# Shaping a minibinder against an oxidoreductase domain protein

The target is an oxidoreductase domain protein with this sequence: MVDLQPVNKVRVGVIGLGFGGETILRAYSNLPQVEVVALAGLEEDRLELLGKNYQVPHLYRFYEELLERDDLDAVSIGVPNFLHAPIALAALERGLHVLCEKPLAHTLKDAEAMVEAATKANRVLQVVFNHRERGDVHVLKRYIDEGKLGKIYYAKAYWMRRRGIPGVGSWFVNKEKSGGGPLIDLGVHMLDMALYLLDEPEIKTLSATTYSELGSKGVGFNLNAGKHEKSNNYNVEDLAAAFMRLSTGATLTLEASWATHSSFGDDYGIILYGTEGGAEIKVQNYSTEDTLRIYTDVAGTPATINPKVSRGEYHQAVARQFIENINSGNWSLHNGSEGLRRARVIDACYTSAQQGREVALDA

The starting design is a helical minibinder of 72 residues: DFLKLLLKYLKQMSKEERSEYVSYYRYDFGERVEEFIEYKDKLSPEERKVFRKLLKLYAEYFPEFKDFLPDF

Folding the sequences together gives this model.
């Protein structure tokens, strides 16, 4: 007779009171193997509300106070980009596992330091890539893994907004704090989704361009973002495009924009071209209808398949995977290298745009 | 419940603060909309009413959210 062992609780601290922090608190509350011990954030009213709603016993204004605790196994980090590295490095130095919002860091140098620190500490460092956890992405991934598209030789990924630049004066539009505009904010999700679907190919070279034509002039913010004035504080791109040559011989294109004069609303998607079939994920204005289409031949005749798909788990799946990775004991397999790979590609895109030429990625 | 807390928090903000908040969390809110469409037949009348109010608040800044009001 095999005794059932009780589930060991992973004791977590949550740093950041924005929607990302709130979202991860909700995800943890659905995991019986997780105990949220502490919460940290600067907004006292928000701290009290979240602490009460999720029954978090220890509330701190400053993340340093949270990190002084000796009863934590892990922390999750949901703060502006420029704070990812300082907080993660401090947590890893204390021997804590880390779940970090995308992007891994606002600079490549910081992302490298974080992965090096996780490796040395022998701890999990995981990035929140919640968009790959969509139901249509999972169905498409299984279809690809069954070989039903054949060789995928061309892929296109995009996230394009008509109007959606974050508010004037926000850290999003300040390159020193964000690391960039829509490419690092939206493009990183679509890059992650594309690389996941393509089974993590190496990118040999890429050529990219960036533009800052609307946001710097006060155009492209939402209708009720306050007064729209020309802003000297807007120093990021509002549109980026990249052309990437993969080690498989395939090509991946990526486009990301917060603001366009176009027919887009808030639209993202992936288009895959394979030798035995094609596929498209197309999400328009958060619609859930017919987001996945597969193109193939039936008896020599072109056909379209519209699979019925579930919503997917998004952040819930990310949180569950983080806890599973901690409990596996194979922490070196989850040292943040996947997130670093995405950071290297994003950095190369900005470098290519600045240099006006194709760049090669180091292996 | 979380929806009531979120609505209370948004109502306490100035118009400018609310604009920055809803812009910051636009696509995270979109994820919640997708979830609640799937679950809409199981929502209580109170939950449905609170969510309609949240949709209306977001729609003041991002009018595409108006398209979901008939669902709730």
């Amino acid at each position: 007779m095999v005794d059932l062992q009780p589930v060991n609780k992973v004791r977590v601290g949550v740093i950041g009171l924005g929607f990302g922090g709130e979202t991860i608190l909700r995800a943890y509350s659905n995991l019986p193997q997780v105990e949220v011990v502490a919460l940290a954030g600067l907004e006292e009213d928000r701290l009290e509300l979240l602490g009460k709603n999720y029954q978090v016993p220890h509330l701190y204004r400053f993340y340093e106070e949270l990190l002084e605790r000796d009863d934590l196994d892990a922390v999750s980090i949901g703060v502006p980009n420029f704070l990812h590295a300082p907080i993660a490095l401090a947590a890893l130095e204390r021997g804590l596992h880390v779940l970090c919002e995308k992007p891994l860091a606002h600079t490549l140098k910081d992302a490298e330091a974080m992965v090096e620190a996780a490796t040395k500490a022998n701890r999990v460092l995981q990035v929140v890539f919640n968009h790959r956890e969509r139901g249509d992405v999972h169905v498409l991934k299984r279809y690809i893994d069954e070989g039903k598209l054949g060789k995928i030789y061309y892929a296109k990924a995009y996230w394009m907004r008509r109007r959606g630049i974050p508010g004037v004066g926000s850290w999003f539009v300040n390159k020193e704090k964000s690391g960039g505009g829509p490419l690092i904010d939206l493009g990183v999700h679509m890059l992650d989704m594309a690389l996941y679907l393509l089974d993590e190919p190496e990118i040999k070279t890429l050529s990219a361009t960036t533009y800052s034509e609307l946001g710097s002039k006060g155009v492209g913010f939402n209708l009720n973002a306050g007064k729209h004035e020309k802003s000297n504080n807007y120093n990021v791109e509002d549109l980026a495009a990249a052309f990437m040559r993969l080690s498989t011989g395939a090509t991946l294109t990526l486009e990301a924009s917060w603001a366009t004069h176009s027919s887009f609303g808030d639209d993202y998607g992936i288009i895959l071209y394979g030798t035995e079939g094609g596929a498209e994920i197309k999400v328009q204005n958060y619609s859930t209808e017919d987001t996945l289409r597969i193109y193939t031949d039936v008896a020599g005749t072109p056909a379209t398949i519209n699979p019925k798909v579930s919503r997917g788990e998004y952040h819930q799946a990310v949180a569950r995977q983080f806890i599973e990775n901690i409990n596996s004991g194979n922490w070196s397999l989850h040292n943040g290298s996947e997130g670093l790979r995405r950071a290297r590609v994003i950095d190369a895109c900005y470098t290519s745009a600045q240099q006006g030429r194709e760049v090669a990625l180091d292996a | 419940d979380f929806l009531k807390l979120l609505l209370k928090y948004l109502k306490q903000m100035s118009k400018e603060e609310r604009s920055e908040y809803v812009s910051y969390y636009r696509y995270d809110f979109g994820e919640r909309v997708e979830e609640f469409i799937e679950y809409k037949d199981k929502l209580s009348p109170e939950e449905r009413k609170v969510f309609r109010k949240l949709l209306k608040l977001y729609a003041e800044y991002f009018p595409e959210f108006k398209d979901f009001l008939p669902d709730f």

The target site combines helical residues such as Phe19, Arg46 and His131, strand residues such as Trp159, Arg161 and Asp266, and loops carrying Asn222, Tyr286 and Tyr314. All structures and binding effects described here come from computation and still await testing at the bench.

Each mutant is built on and compared with the template, the best design so far.

## Along the binder's helices

The first mutant, p.Phe2His/p.Phe29Tyr/p.Gly30Val, is expected to reduce affinity. It makes aromatic positions in helices 1 and 2 more polar and adds a branched side chain to helix 2. Neither it nor the starting template can be placed reliably on the target, so contacts cannot explain the result.

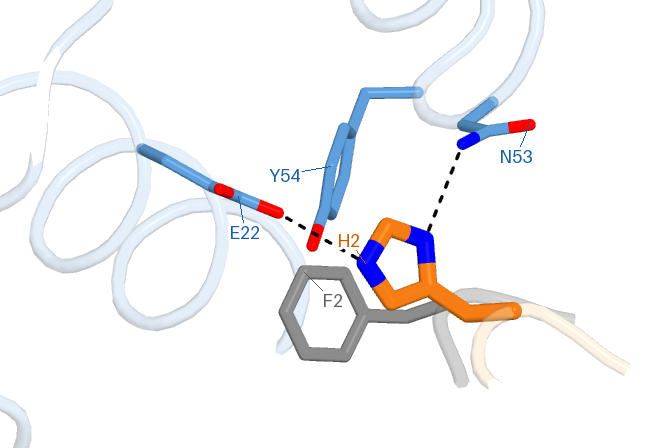
Binder p.Phe2His near target Glu22, Asn53 and Tyr54, with the old side chain gray, the new one orange and target residues blue. These views use one predicted model apiece and draw its polar contacts as dashes; the description keeps to bonds found in a majority of the models.

Affinity is also expected to fall with p.Lys15Asp/p.Tyr25Ile/p.Arg26Gln. Helix 2 becomes more negative and loses an aromatic ring, while the binding geometry stays uncertain.

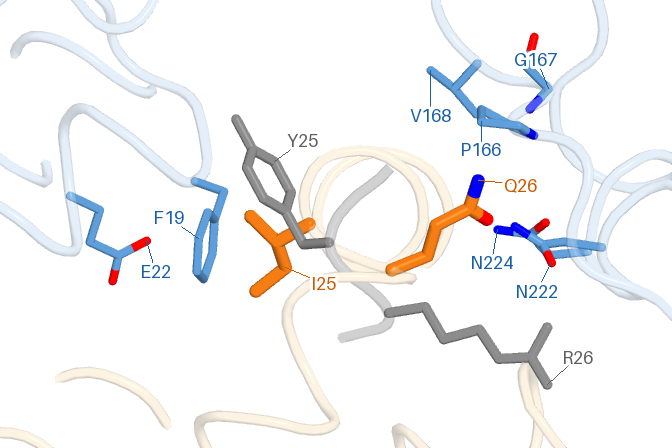
Binder p.Tyr25Ile/p.Arg26Gln with target Phe19, Glu22, Pro166, Asn222 and Asn224.

The mutant p.Tyr9Arg/p.Arg32Val/p.Glu60Asn is expected to reduce affinity. It redistributes charge over helices 1 to 3 without producing a dependable interface.

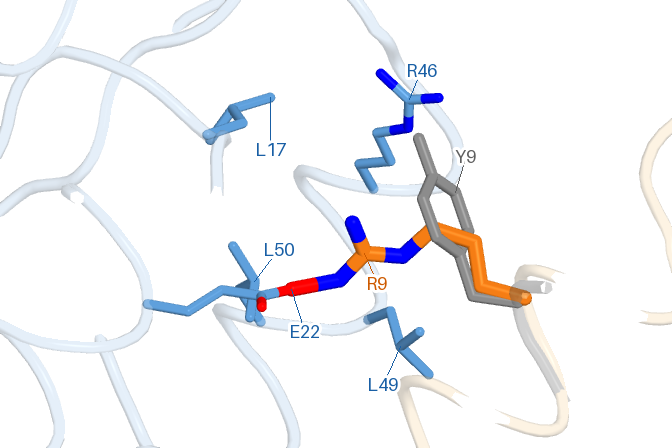
Binder p.Tyr9Arg among target Leu17, Glu22, Arg46, Leu49 and Leu50.

For p.Phe29Trp/p.Glu34Gln, the prediction is reduced affinity. Helix 2 gains a larger ring and loses a negative charge, but what either residue touches is unresolved.

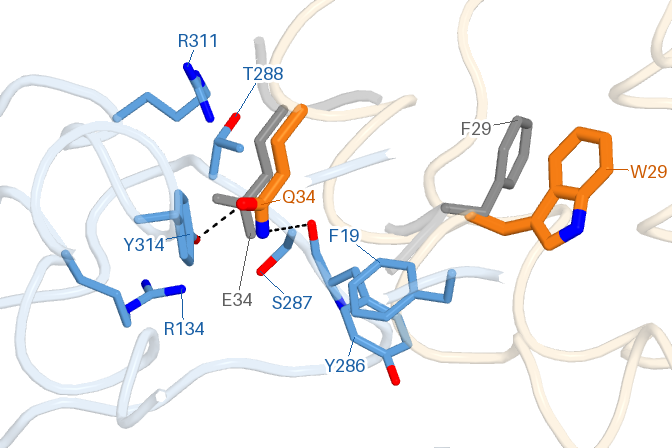
Binder p.Phe29Trp/p.Glu34Gln with target Phe19, Arg134, Tyr286 and Tyr314.

Introducing p.Phe2Val/p.Tyr25Met/p.Glu31Tyr is expected to lower affinity. Smaller hydrophobic side chains replace two rings, and a new ring replaces an acid. The binder still has no well-defined position.

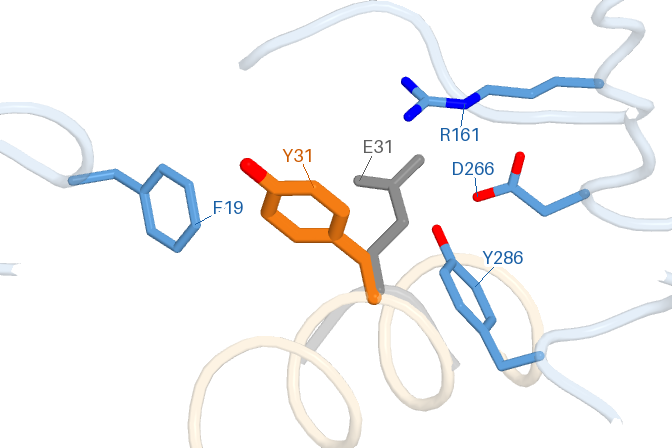
Binder p.Glu31Tyr, with the old binder overlaid on the new pose, near target Phe19, Arg161, Asp266 and Tyr286.

The pair p.Glu31Gln/p.Phe68Tyr is expected to reduce affinity too. Both mutations roughly preserve shape, removing a charge in helix 2 and adding a hydroxyl in helix 4. The model is too uncertain to supply a reason.

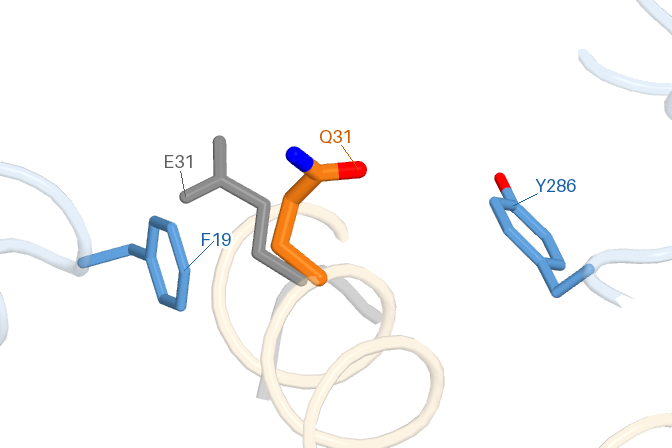
Binder p.Glu31Gln, with the old binder overlaid on the new pose, near target Phe19 and Tyr286.

Reduced affinity is expected from p.Leu5Asn/p.Ser19Lys/p.Tyr61Leu. Helix 1 becomes more polar, helix 2 gains a positive charge and helix 3 loses a ring, again with no trustworthy contacts to interpret. The starting design remains the template.

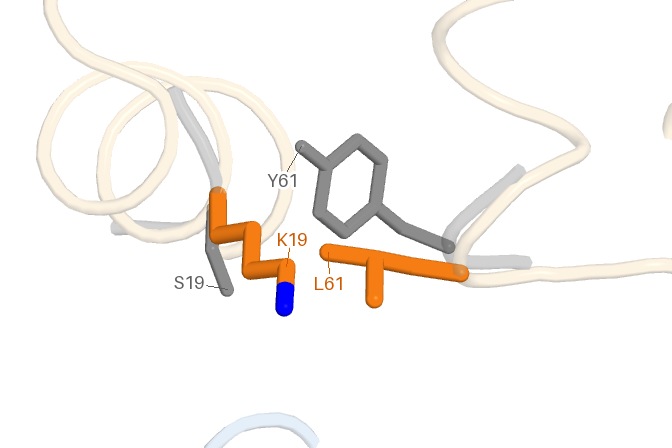
Binder p.Ser19Lys/p.Tyr61Leu, with the old binder overlaid on the new pose and no target residue near enough to draw.

## Helix 2 and the surface around target His131

The mutant p.Asp1Ser/p.Tyr27Thr is expected to enhance affinity greatly, and it becomes the template. The binder now adopts a well-defined position. Its Thr27, in helix 2, rests against target Trp159 and Leu186 and hydrogen-bonds to target Arg161, while its backbone bonds to target His131.

Threonine offers a methyl group and a hydroxyl in a small volume, which plausibly suits this mixed surface better than bulky tyrosine. Binder Ser1, at the chain's tip, makes no lasting contact. Thr27 is therefore the likelier cause, although no mutant separates the two.

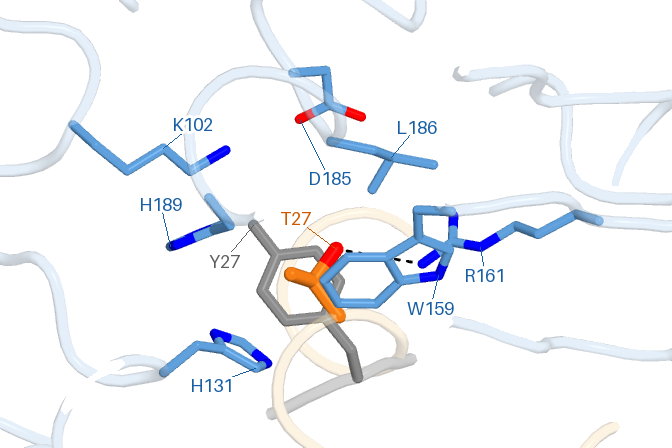
Binder p.Tyr27Thr among target His131, Trp159, Arg161 and Leu186.

A large reduction in affinity is expected with p.Phe29Trp/p.Glu31Val. In the template, binder Phe29 lies against target Tyr286, while binder Glu31 contacts target Tyr314 and hydrogen-bonds to the side chain and backbone of target His315. Afterwards, Trp29 only grazes target Phe19, and Val31 keeps just the Tyr314 contact.

Valine's side chain cannot hydrogen-bond, which may explain part of the loss. The binder also shifts, gaining contacts through its Ser19 and Tyr25 but losing others through its Leu5 and Tyr9.

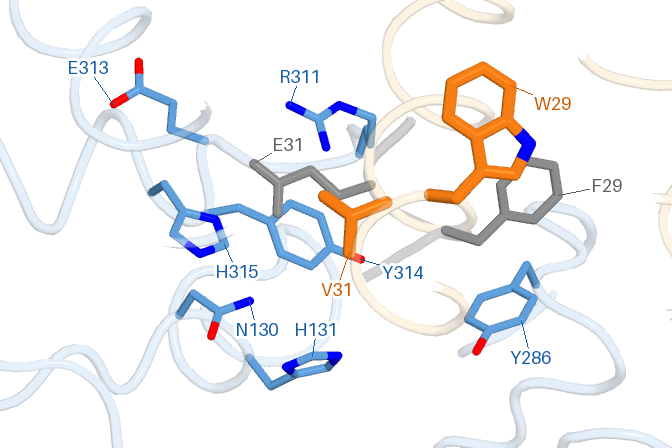
Binder p.Phe29Trp/p.Glu31Val with target His131, Tyr286, Tyr314 and His315.

## The flanking helices 1 and 4

With p.Leu5Asn/p.Pro63Met, affinity is expected to stay about the same, and the template is kept. Binder Leu5 touches target Leu49, Asn53 and Tyr54, whereas the more polar Asn5 retains only Leu49. In helix 4, the change to Met63 swaps contact with target Asn224 for target Leu223.

The binder moves, losing the salt bridge from its Glu17 to target Arg46 but bringing its Phe2 against target Leu50 and its Leu6 against target Phe19. Such gains and losses may roughly cancel.

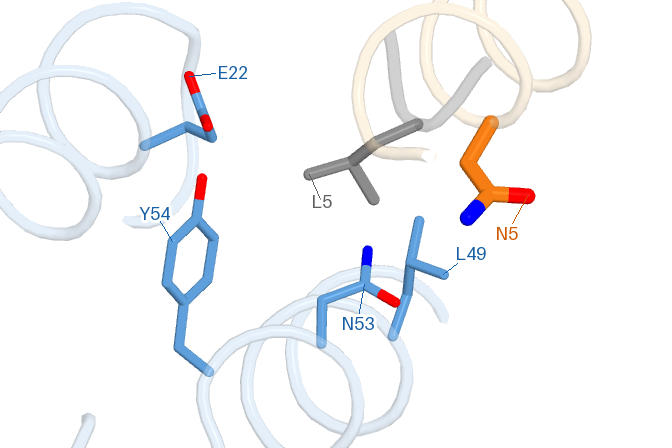
Binder p.Leu5Asn beside target Glu22, Leu49, Asn53 and Tyr54.

## Around target Arg161 and Phe19

The combination p.Arg26Gln/p.Arg32Tyr/p.Glu64Ala is expected to enhance affinity by a large margin, and all three mutations pass into the template. Binder Arg26 forms a salt bridge with target Asp266 but sits close to the positive target Arg161. Neutral Gln26 still lies against Arg161 and hydrogen-bonds to Asp266. Similarly, binder Arg32 is near the target's own Arg26, whereas Tyr32 meets target Phe19 and hydrogen-bonds to target Glu22.

In helix 4, Ala64 gives up the glutamate's hydrogen bonds to target Leu223 and Asn224 and touches target Asn285 as the binder shifts. Relief of charge repulsion plausibly outweighs the lost bonds, but no single mutation can take the credit. Indeed, p.Arg26Gln also appears in the unfavorable second mutant, with different partners and a different template.

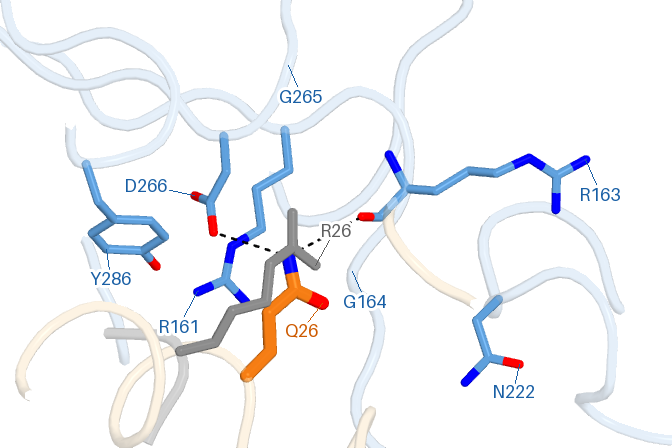
Binder p.Arg26Gln with target Arg161, Arg163, Asn222, Asp266 and Tyr286.

## Helix 2 and the target's loops

The mutant p.Lys15Tyr/p.Asp28Glu/p.Glu35Ser is expected to reduce affinity sharply. In the template, binder Lys15 touches target Asn224, binder Asp28 touches target Phe19, and binder Glu35 forms a salt bridge with target Arg26 while contacting target Tyr314. Serine cannot keep that bridge, and the larger residues at 15 and 28 may fit poorly. These remain guesses, because the mutant has no reliable placement.

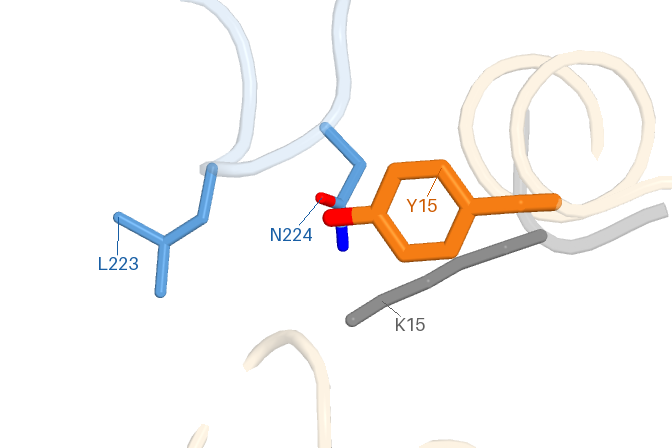
Binder p.Lys15Tyr, overlaid on the template's pose, near target Leu223 and Asn224.

Affinity is expected to drop steeply with p.Lys15Tyr/p.Val22Thr/p.Ser23Gly. Binder Tyr15 keeps the contact with target Asn224, and Thr22 gains a hydrogen bond to target Asn222, which valine only brushes. Gly23 loses the serine's bond to that same asparagine.

This exchange hardly accounts for so large an effect. Glycine's flexibility may destabilize helix 2, and contacts do change farther along it, where binder Glu31 no longer rests on target His131.

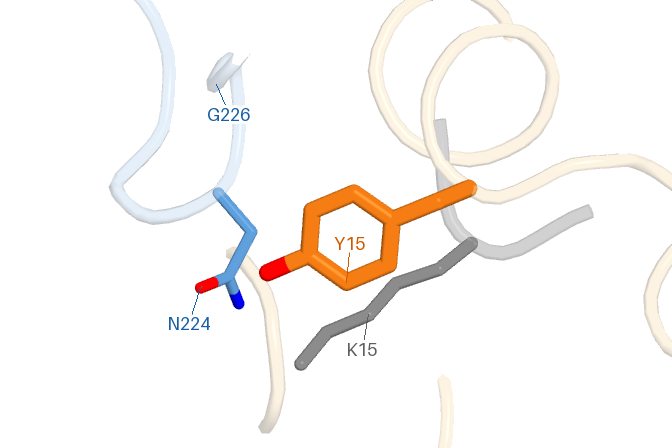
Binder p.Lys15Tyr beside target Asn224 and Gly226.

For p.Tyr9Glu/p.Glu38Ala/p.Asp67Asn, greatly reduced affinity is expected. Binder Glu38 nestles against target Thr288, Arg311 and Tyr314, with backbone or side-chain hydrogen bonds to Arg311, Gly312 and Tyr314. The short Ala38 scarcely reaches this loop.

In helix 1, Glu9 trades the tyrosine's hydrogen bond to target Asp45 for a salt bridge with target Arg46. In helix 4, Asn67 bonds to the backbone of target Asn285, where the aspartate has no stable partner. Losing the Glu38 network probably outweighs these gains, though that mutation is not tested alone.

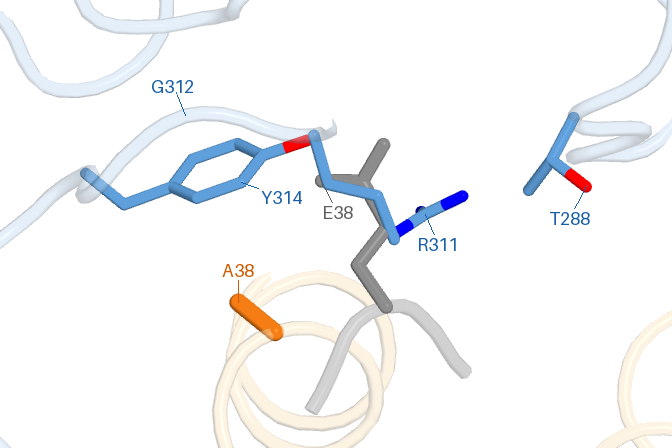
Binder p.Glu38Ala with target Thr288, Arg311, Gly312 and Tyr314.

The mutant p.Ser23Gly/p.Glu31Asp/p.Phe62His is expected to reduce affinity. Binder Asp31 keeps the glutamate's hydrogen bond to target Asn130 and bonds to target His131 instead of resting on it. His62, in a binder loop, preserves the phenylalanine's contact with target Asn222 and adds a hydrogen bond. However, binder positions 19 and 23 both lose their bonds to Asn222. Glycine is again a suspect, though its effect is not isolated.

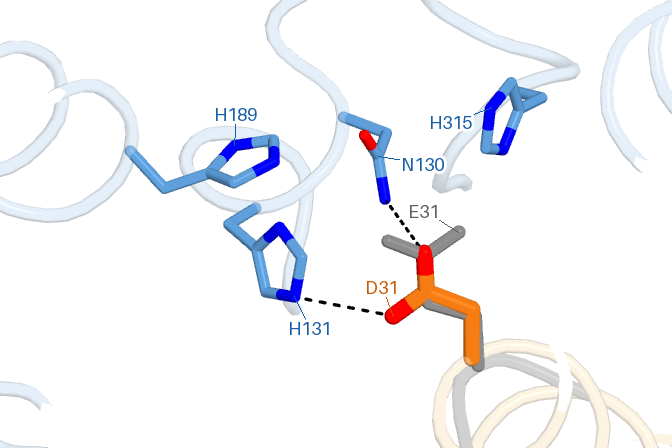
Binder p.Glu31Asp among target Asn130, His131, His189 and His315.

## The whole interface

The best design carries p.Asp1Ser/p.Arg26Gln/p.Tyr27Thr/p.Arg32Tyr/p.Glu64Ala and is expected to have far higher affinity than the start, with a confidently modelled interface.

Its sequence is: SFLKLLLKYLKQMSKEERSEYVSYYQTDFGEYVEEFIEYKDKLSPEERKVFRKLLKLYAEYFPAFKDFLPDF

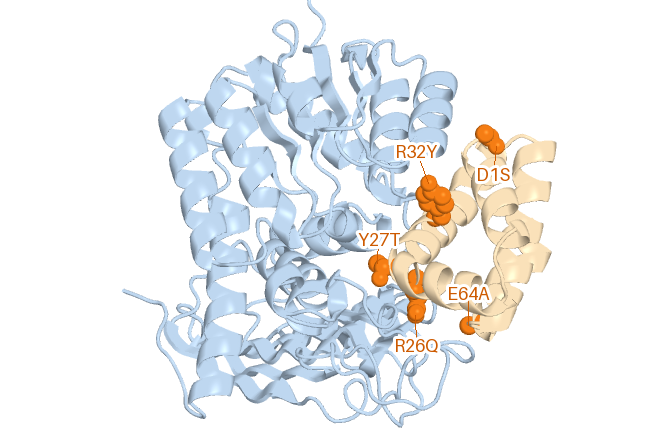
The final complex, with the target pale blue, the binder pale orange and side chains that differ from the start as orange spheres.

The predictions favor a binder whose helix 2 carries most of the interface. At its center, they favor a compact threonine at 27 against target Trp159 and Arg161, a neutral hydrogen-bonding residue at 26 beside target Asp266, and a tyrosine at 32 reaching target Phe19 and Glu22.

The favored design also keeps an acidic stretch. Binder Glu31 bonds to target Asn130 and binder Glu38 to the target's Arg311 loop, while binder Glu34, Glu35 and Asp41 pair with target Arg134, Arg26 and Arg311, respectively. Binder serines 19 and 23 bond to target Asn222. On the flanks, hydrophobic binder Phe2 and Leu6 cover target Phe19, and binder Phe65 and Phe68 cover target Tyr286.

Because mutations always come in groups, the cautions are inferences. The predictions argue against arginine at binder positions 26 and 32, a bulky ring at 27, tyrosine at 15, glycine at 23, enlarging Phe29, and replacing the glutamates at 31, 35 or 38.